This post follows a computational effort to improve a nanobody against a JAB domain-containing protein from Candidatus Lokiarchaeota. The two sequences come first, numbered sequentially along each chain rather than by an antibody scheme.

Target, JAB domain-containing protein: MEIKYEKDLIFFIEQNLFEGLVACVDAASPNEACGLIFGEVEETKVEGGFQYHYIAKIFECFESSEKSPVSFLIDNLELLNEKFEHAYNKHKLNLISIFHSHPGGSYPSGVDTRNMEYLDDCGNKAFKNQIWTIMDASTKELNGYIYLQNEFLQINVQKKE

Starting nanobody: QVQLVESGGGLVQVGGSLRLSCVVSGSPFGLYDIGWYRQAPGKRREMVADIDGYGRTEYAGSVKGRFTISRDNAKKTSYLQMNNVKPEDTGVYYCRLSLFKEYWGQGTQVTVSS

A model of the two together, with the target as the first chain:
């Protein structure tokens, strides 16, 4: 799978999983929440090429931390590996998104952009082409981003009933 | 401390087979990419085979159909099965473990003789 354009991606999340994100964010407040979204990536043939559907299935909320999401992941590799193995071994699900919240806004900060770049370039395939989902803690607006060709690009996020 | 120990290298006749092993200790294993690289004298280290945490594999074109990479997460071990070896397969074979940073083993020598 080789993703070239952000317009070719759609991130799908069902209402009850979205409510799980909201609960994680509310429990972490006033700190930023973070977590991992596991799911499936499907290649769908469309006119003129392919579309890639990231389908969220499971969300794992991490306990509230004052650290950035990347710092939390780096400091907690045993926990990260446990969640990865559980999702794959039990459900055959992939890590498809790294999630966190901001007190206001659903856009990457300067720190976020450096961390997204670091994980995309780290050489591990599980973190390649990850969707970074960011929730505004006050409005609950959810946006998604991918790092492509040295740019951070917003992608299409669709909430399904 | 993360440690990678390769074994199984040695002398093998052209057309023969050899199985390399890489045992990882001091680290979780399942999330990590693990791969095999080789380096012939005077040449750059090149990727031979790679397997990710989901079991998806990639191979250098020169070894496709002849080499098979696998992993056993319970034993924290990767295997490289080398079949129908050729003189150009001679080199030092290194195991690579990768998540946020990479770790390398010390290497095991494979020598293909006619």
């Amino acid at each position: 799978m080789e993703i070239k354009y952000e317009k070719d991606l759609i991130f799908f999340i069902e209402q009850n999983l979205f409510e799980g994100l909201v609960a994680c964010v509310d429990a972490a407040s006033p700190n930023e929440a973070c977590g991992l979204i596991f799911g499936e990536v499907e290649e769908t043939k469309v006119e003129g090429g392919f579309q890639y559907h990231y389908i969220a299935k499971i969300f794992e909320c991490f306990e509230s931390s004052e650290k950035s999401p990347v710092s939390f992941l780096i400091d907690n590799l045993e926990l990260l590996n446990e969640k990865f193995e559980h999702a794959y071994n039990k459900h055959k699900l992939n890590l498809i998104s790294i999630f966190h919240s901001h007190p206001g806004g659903s856009y990457p900060s300067g720190v976020d952009t450096r961390n997204m770049e670091y994980l995309d370039d780290c050489g591990n395939k599980a973190f390649k082409n990850q969707i970074w989902t960011i929730m505004d803690a006050s409005t609950k607006e959810l946006n998604g981003y991918i790092y492509l060709q040295n740019e951070f690009l917003q992608i299409n996020v669709q909430k399904k009933e | 401390q993360v440690q990678l120990v390769e074994s199984g290298g040695g002398l093998v006749q052209v057309g023969g087979s050899l199985r390399l092993s890489c045992v990882v200790s001091g680290s979780p294993f399942g999330l990590y990419d693990i791969g095999w690289y080789r380096q012939a004298p005077g040449k750059r280290r090149e990727m031979v085979a790679d397997i990710d945490g989901y079991g998806r594999t990639e191979y250098a074109g020169s070894v496709k159909g002849r080499f098979t990479i696998s992993r056993d997460n319970a034993k924290k071990t990767s295997y490289l099965q080398m079949n129908n070896v050729k003189p150009e397969d001679t080199g030092v074979y290194y195991c690579r473990l990768s998540l946020f940073k990479e770790y390398w083993g010390q290497g095991t020598q494979v020598t293909v003789s006619s």

Everything here is computed: the structures are modelled, the outcomes reflect how a model scored each interface, and nothing was measured.

The nanobody sits on a largely greasy surface of the target. Two helical stretches supply most of it, one running from L73 to Y88 and the other from Y118 to F127, with a strand at L93 to L95 along the edge. The polar features are N81, E78 and E85 on the first stretch, and N124 and K125 on the second.

In the starting design, the binder's first loop (CDR1) lies along the first helical stretch, with L31 against L80, N81 and F84. The second loop (CDR2) brings D50, D52 and E58 to K125, and Y54 to F84, Y88 and the strand. The third (CDR3) pushes F100 among I74, L77, Y118, L119, C122 and F127. Each design below changes the best one so far, called the reference; at the outset, that is the starting nanobody.

## D50N/S98G

Two binder positions changed together. D50, in CDR2, formed a salt bridge with the target's K125. S98, in CDR3, made a backbone hydrogen bond to N124.

Our model suggests that D50N/S98G strongly hinders recognition of the target, so the reference stayed put. The model settled on no reliable placement, leaving no new contacts to read. Asparagine has no charge to offer K125, which may be part of the reason, but the pair can't be separated here.

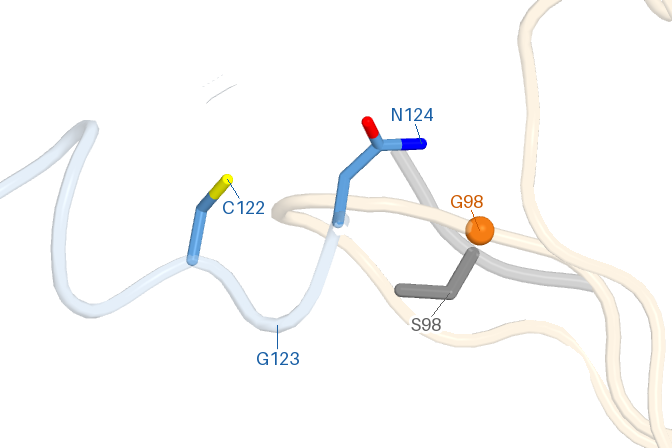
Close-up of S98G laid onto the earlier design's pose, with the old side chain in gray, the new one in orange and target residues C122, G123 and N124 in blue. In every panel, a dashed line is a polar contact in that particular model; the text goes by what most predictions agree on, which may be fewer bonds.

## L99V

L99, in CDR3, rested against the target's N124 and F127. Valine is also greasy, but smaller.

Seemingly, the L99V variant's predicted affinity for the target is lower than that of the reference, which was kept. Its contacts could not be modelled with confidence. Perhaps the shorter side chain filled the space near F127 less well.

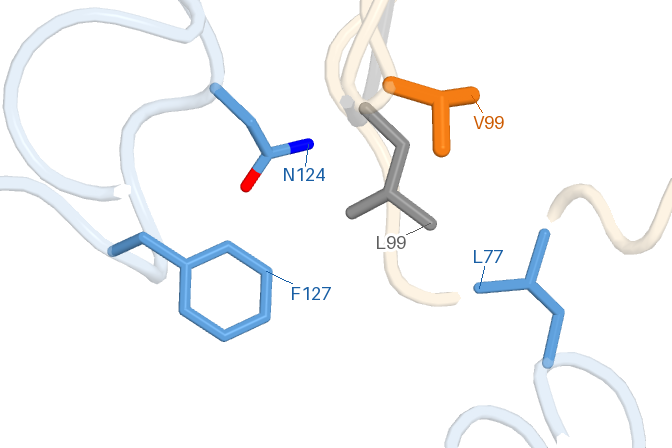
Close-up of L99V laid onto the earlier design's pose, near target residues L77, N124 and F127.

## Y54I

Y54, in CDR2, did several jobs. Its ring packed on the target's F84, Y88 and N94, its side chain hydrogen-bonded to the backbone of L95, and its own backbone bonded to Y88. Isoleucine is greasy but has neither ring nor hydroxyl.

Curator note: with Y54I in place, the binder is predicted to bind the target much worse. The reference did not change. The new pose was too uncertain to interpret, though losing the side chain's hydrogen bond to L95 is a likely cost.

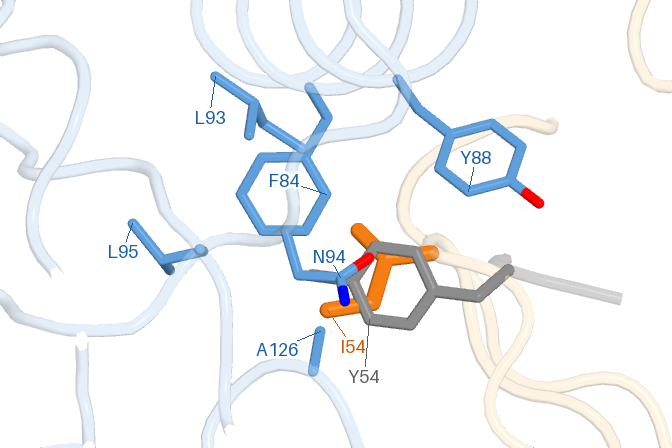
Close-up of Y54I, with target residues F84, Y88, L93, N94, L95 and A126.

## D50E

This change returned to D50 and its salt bridge with the target's K125. Glutamate keeps the negative charge on a longer side chain.

By prediction, the D50E variant engaged the target far less strongly than the reference did, and it was not carried forward. No dependable set of contacts emerged. Since the charge was retained, the extra length is the likelier problem.

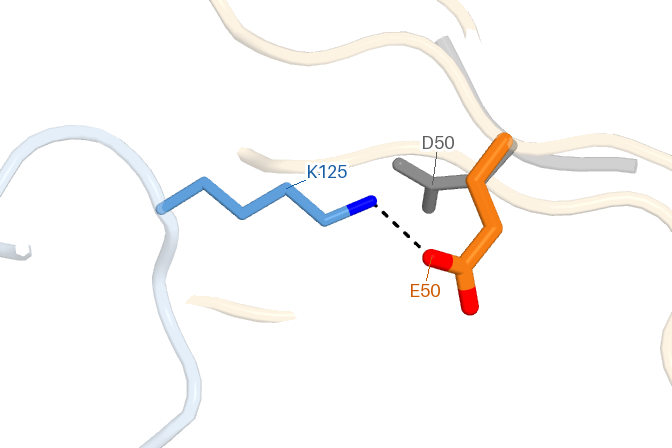
Close-up of D50E beside target residue K125.

## Y54F

Phenylalanine keeps the ring of Y54 and removes only the hydroxyl. The tyrosine still had all the contacts described above, including its side-chain hydrogen bond to the backbone of the target's L95.

Y54F appears highly detrimental to predicted binding, and the reference held. The interface was again left unresolved. Along with the isoleucine result, this hints that the ring alone is not enough and that the hydroxyl matters.

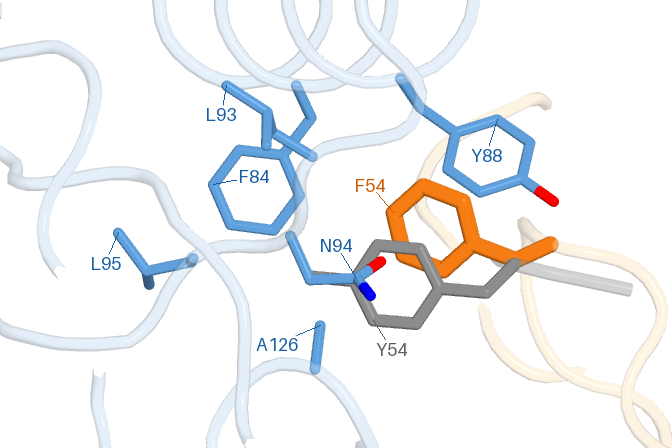
Close-up of Y54F, with target residues F84, Y88, L93, N94, L95 and A126.

## F29L

F29, in CDR1, made only marginal contact with the target's N81 and E85. Leucine is smaller and not aromatic.

Summary for F29L: a predicted improvement, and the new reference. L29 gained a backbone hydrogen bond to E85, L31 reached A126, and Y32 packed on N81. In exchange, G30 lost its backbone bond to N81 and F100 its contact with Y118. The smaller side chain may have let the loop settle differently, but the mixed contacts don't prove it.

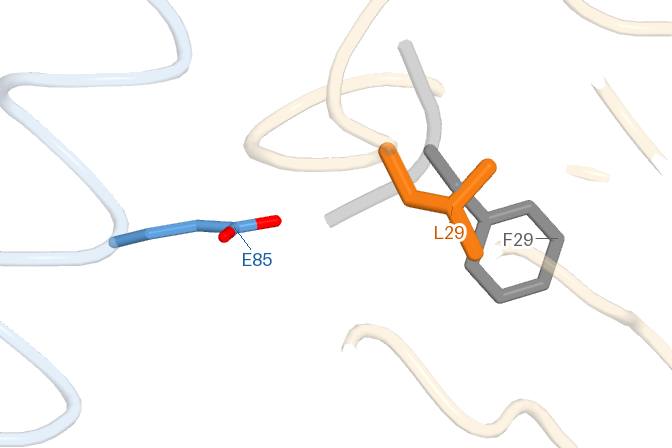
Close-up of F29L beside target residue E85.

## L31T

In the new reference, L31 of CDR1 packed on the target's L80, F84 and A126, and its backbone hydrogen-bonded to N81. Threonine is smaller and more polar.

Our model suggests that L31T severely hinders recognition of the target, so F29L remained the reference. No trustworthy pose came back. A polar side chain is probably a poor match for such greasy neighbors.

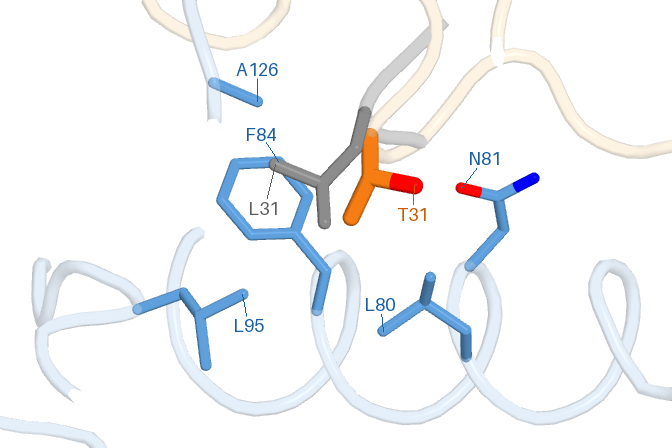
Close-up of L31T laid onto the earlier design's pose, near target residues L80, N81, F84, L95 and A126.

## Y32S/L99V

Y32, in CDR1, packed on the target's N81, while L99, in CDR3, packed on L77 and F127. This design shortened both, reusing a valine already tried alone in the starting nanobody.

Seemingly, the Y32S/L99V variant's predicted affinity is higher than that of the reference, and it took over that role. S32 was left with only a glancing contact with N124. V99 kept L77, lost F127 and gained a backbone hydrogen bond to N124. Nearby, P28 reached L77, and G30 swapped its backbone bond from E85 to N81. Neither change can claim the credit: they came together, and L99V had earlier been tested without F29L.

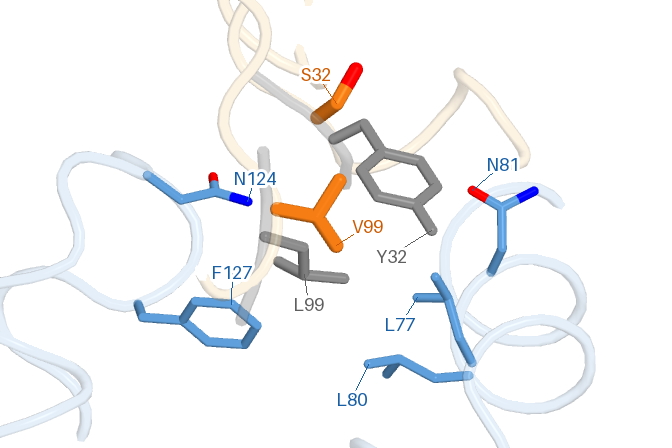
Close-up of Y32S and L99V, with target residues L77, L80, N81, N124 and F127.

## D33Y

D33, in CDR1, had a salt bridge with the target's K125, a side-chain hydrogen bond to that residue's backbone, and contact with N124. Tyrosine is much larger and uncharged.

Curator note: with D33Y in place, the binder is predicted to bind the target much worse, and the reference stood. The model could not place the new interface convincingly. Loss of the negative charge facing K125 is a plausible cause.

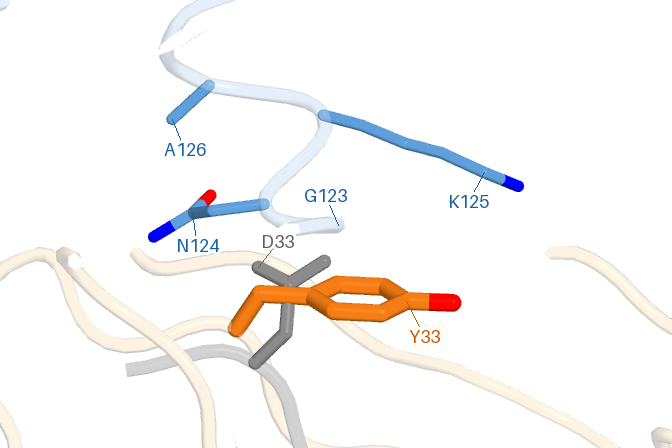
Close-up of D33Y, with target residues G123, N124, K125 and A126.

## L31M/S32Q

Two neighbors in CDR1 changed. L31 packed on the target's L80, N81, F84 and F127, with backbone hydrogen bonds to N81 and N124. S32 did little beyond brushing N124.

By prediction, the L31M/S32Q variant engaged the target far less strongly than the reference, which was retained. Its contacts remained undefined. Methionine is greasy too, so polarity at 31 can't explain this result, and the test doesn't show which change did the harm.

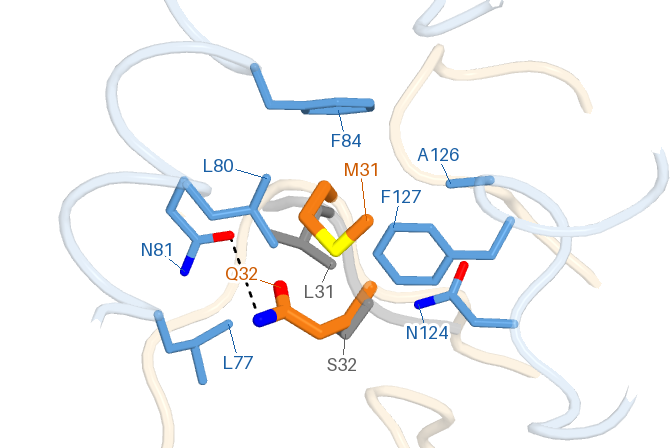
Close-up of L31M and S32Q, with target residues L77, L80, N81, F84, N124, A126 and F127.

## S98V

S98, in CDR3, used its side chain to hydrogen-bond to the backbone of the target's C122 and G123, while its own backbone bonded to N124. Valine cannot make those side-chain bonds.

S98V appears beneficial to predicted binding, and it became the reference. V98 packed on G123 and N124 and kept the backbone bond to N124. The binder's R96 also lost a hydrogen bond to G123's backbone. Greasy packing may have more than repaid the lost polar contacts.

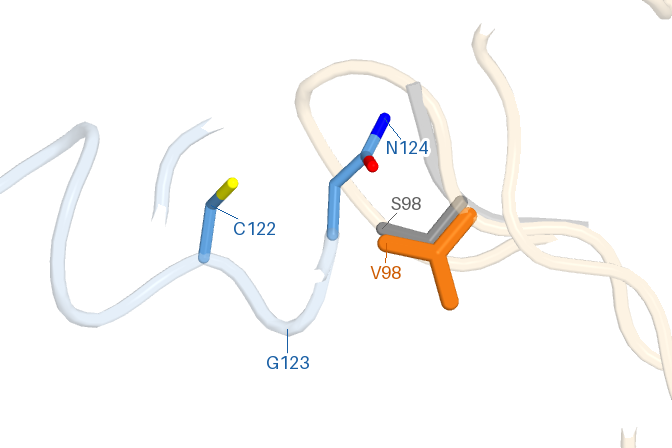
Close-up of S98V, with target residues C122, G123 and N124.

## G53Y

G53, in CDR2, just grazed the target's F84 and Y88. Tyrosine adds a large aromatic side chain.

Summary for G53Y: a large predicted setback, with the reference unchanged. Y53 did find partners, packing on F84 and Y88 and hydrogen-bonding through its side chain to the backbone of F84 and E85. Y54 also touched A126, but F100 lost L77. The bulk may have disturbed the rest of the interface; the local contacts alone would not have predicted this.

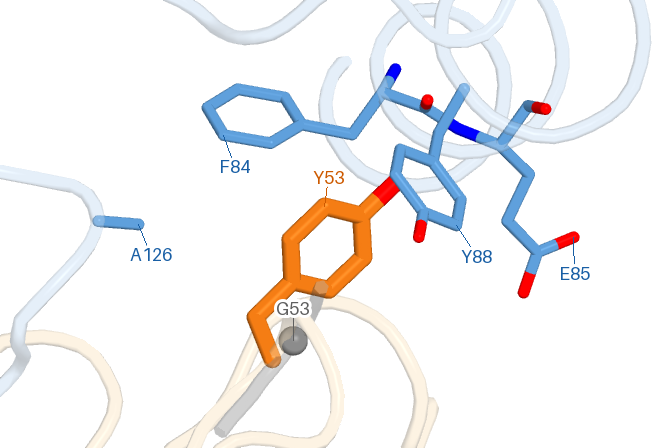
Close-up of G53Y, with target residues F84, E85, Y88 and A126.

## G30I

G30, in CDR1, contributed a backbone hydrogen bond to the target's N81. Isoleucine adds a bulky, greasy side chain.

Our model suggests that G30I greatly hinders recognition of the target, and the reference carried on. I30 packed on E85 and the bond to N81 disappeared, as did L31's packing on N81 and F100's on Y118. A greasy side chain against a charged glutamate is a poor trade for that bond.

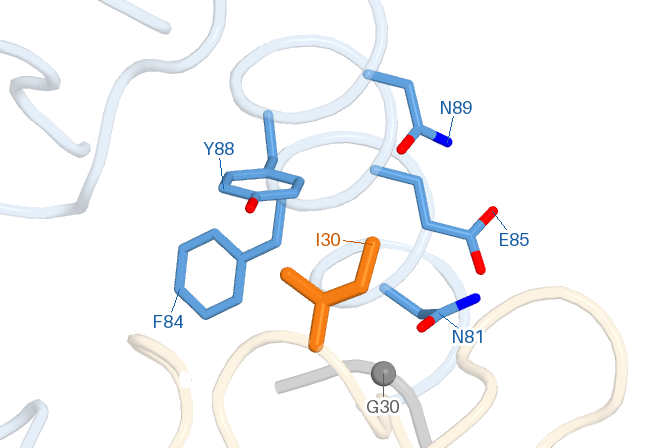
Close-up of G30I, with target residues N81, F84, E85, Y88 and N89.

## D33S

D33 still had its salt bridge and side-chain hydrogen bond to the target's K125, plus packing on N124. Serine is small and polar, but neutral.

Seemingly, the D33S variant's predicted affinity is far lower than that of the reference, which stayed in place. S33 made only faint contact with G123, N124 and K125. New hydrogen bonds from S27, P28 and L29 to N81 or E85 did not rescue it. As with tyrosine, the missing charge is the simplest explanation.

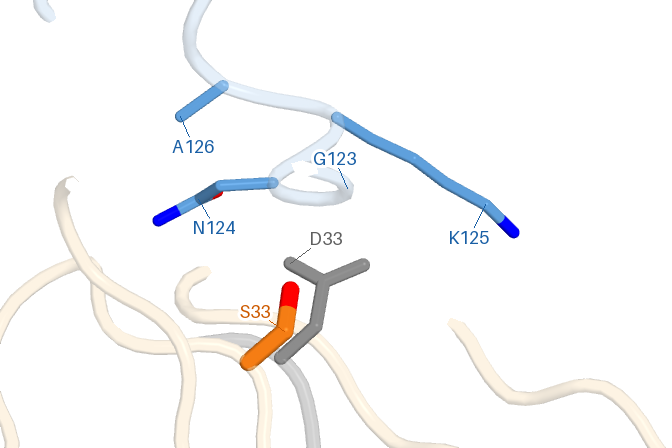
Close-up of D33S, with target residues G123, N124, K125 and A126.

## G53F

Phenylalanine at G53 is as bulky as tyrosine but lacks the hydroxyl. The glycine it replaced still only skimmed F84 and Y88 on the target.

Curator note: with G53F in place, the binder is predicted to bind the target worse, so the S98V design remained the best. F53 packed on F84, E85 and Y88, yet backbone hydrogen bonds from G30 to N81 and from L31 to N124 were lost, along with Y54's packing on F84. Once more, bulk at 53 seems to cost more than it brings.

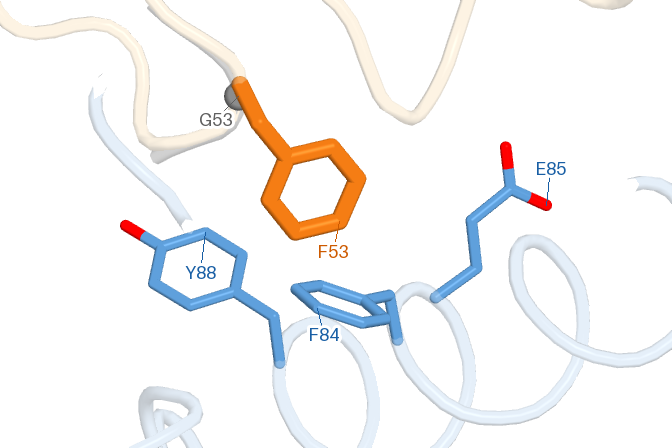
Close-up of G53F, with target residues F84, E85 and Y88.

## The final design

The best design carries F29L, Y32S, S98V and L99V, and is predicted to be far better than the starting nanobody.

Final nanobody: QVQLVESGGGLVQVGGSLRLSCVVSGSPLGLSDIGWYRQAPGKRREMVADIDGYGRTEYAGSVKGRFTISRDNAKKTSYLQMNNVKPEDTGVYYCRLVVFKEYWGQGTQVTVSS

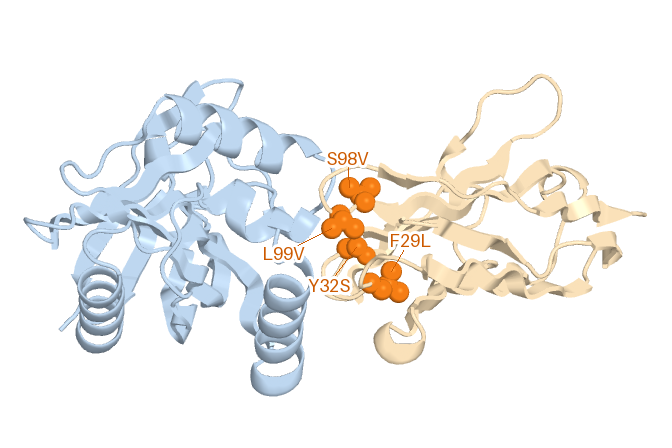
The whole final complex, with the target in pale blue, the binder in pale orange and the side chains that differ from the start as orange spheres.

## What this target wants from a binder

The predictions favor negative charge around K125. D33 and D50 both form salt bridges there; neutral replacements at 33 did badly, and at 50 even glutamate did, so aspartate's length seems to matter too.

They favor tyrosine at 54, with both its ring and its hydroxyl, and leucine at 31 in the greasy pocket. Threonine failed there, and methionine did so only alongside a second change. F100 makes the broadest greasy contact, but was never varied.

Small greasy residues look useful in CDR3. Valine at 98 helped on its own; valine at 99 helped only together with Y32S, after F29L. Leucine at 29 was also favored.

Glycine is best left at 30 and 53. Larger side chains there gained contacts of their own but weakened the predicted interface as a whole, a reminder that new contacts don't guarantee a better binder.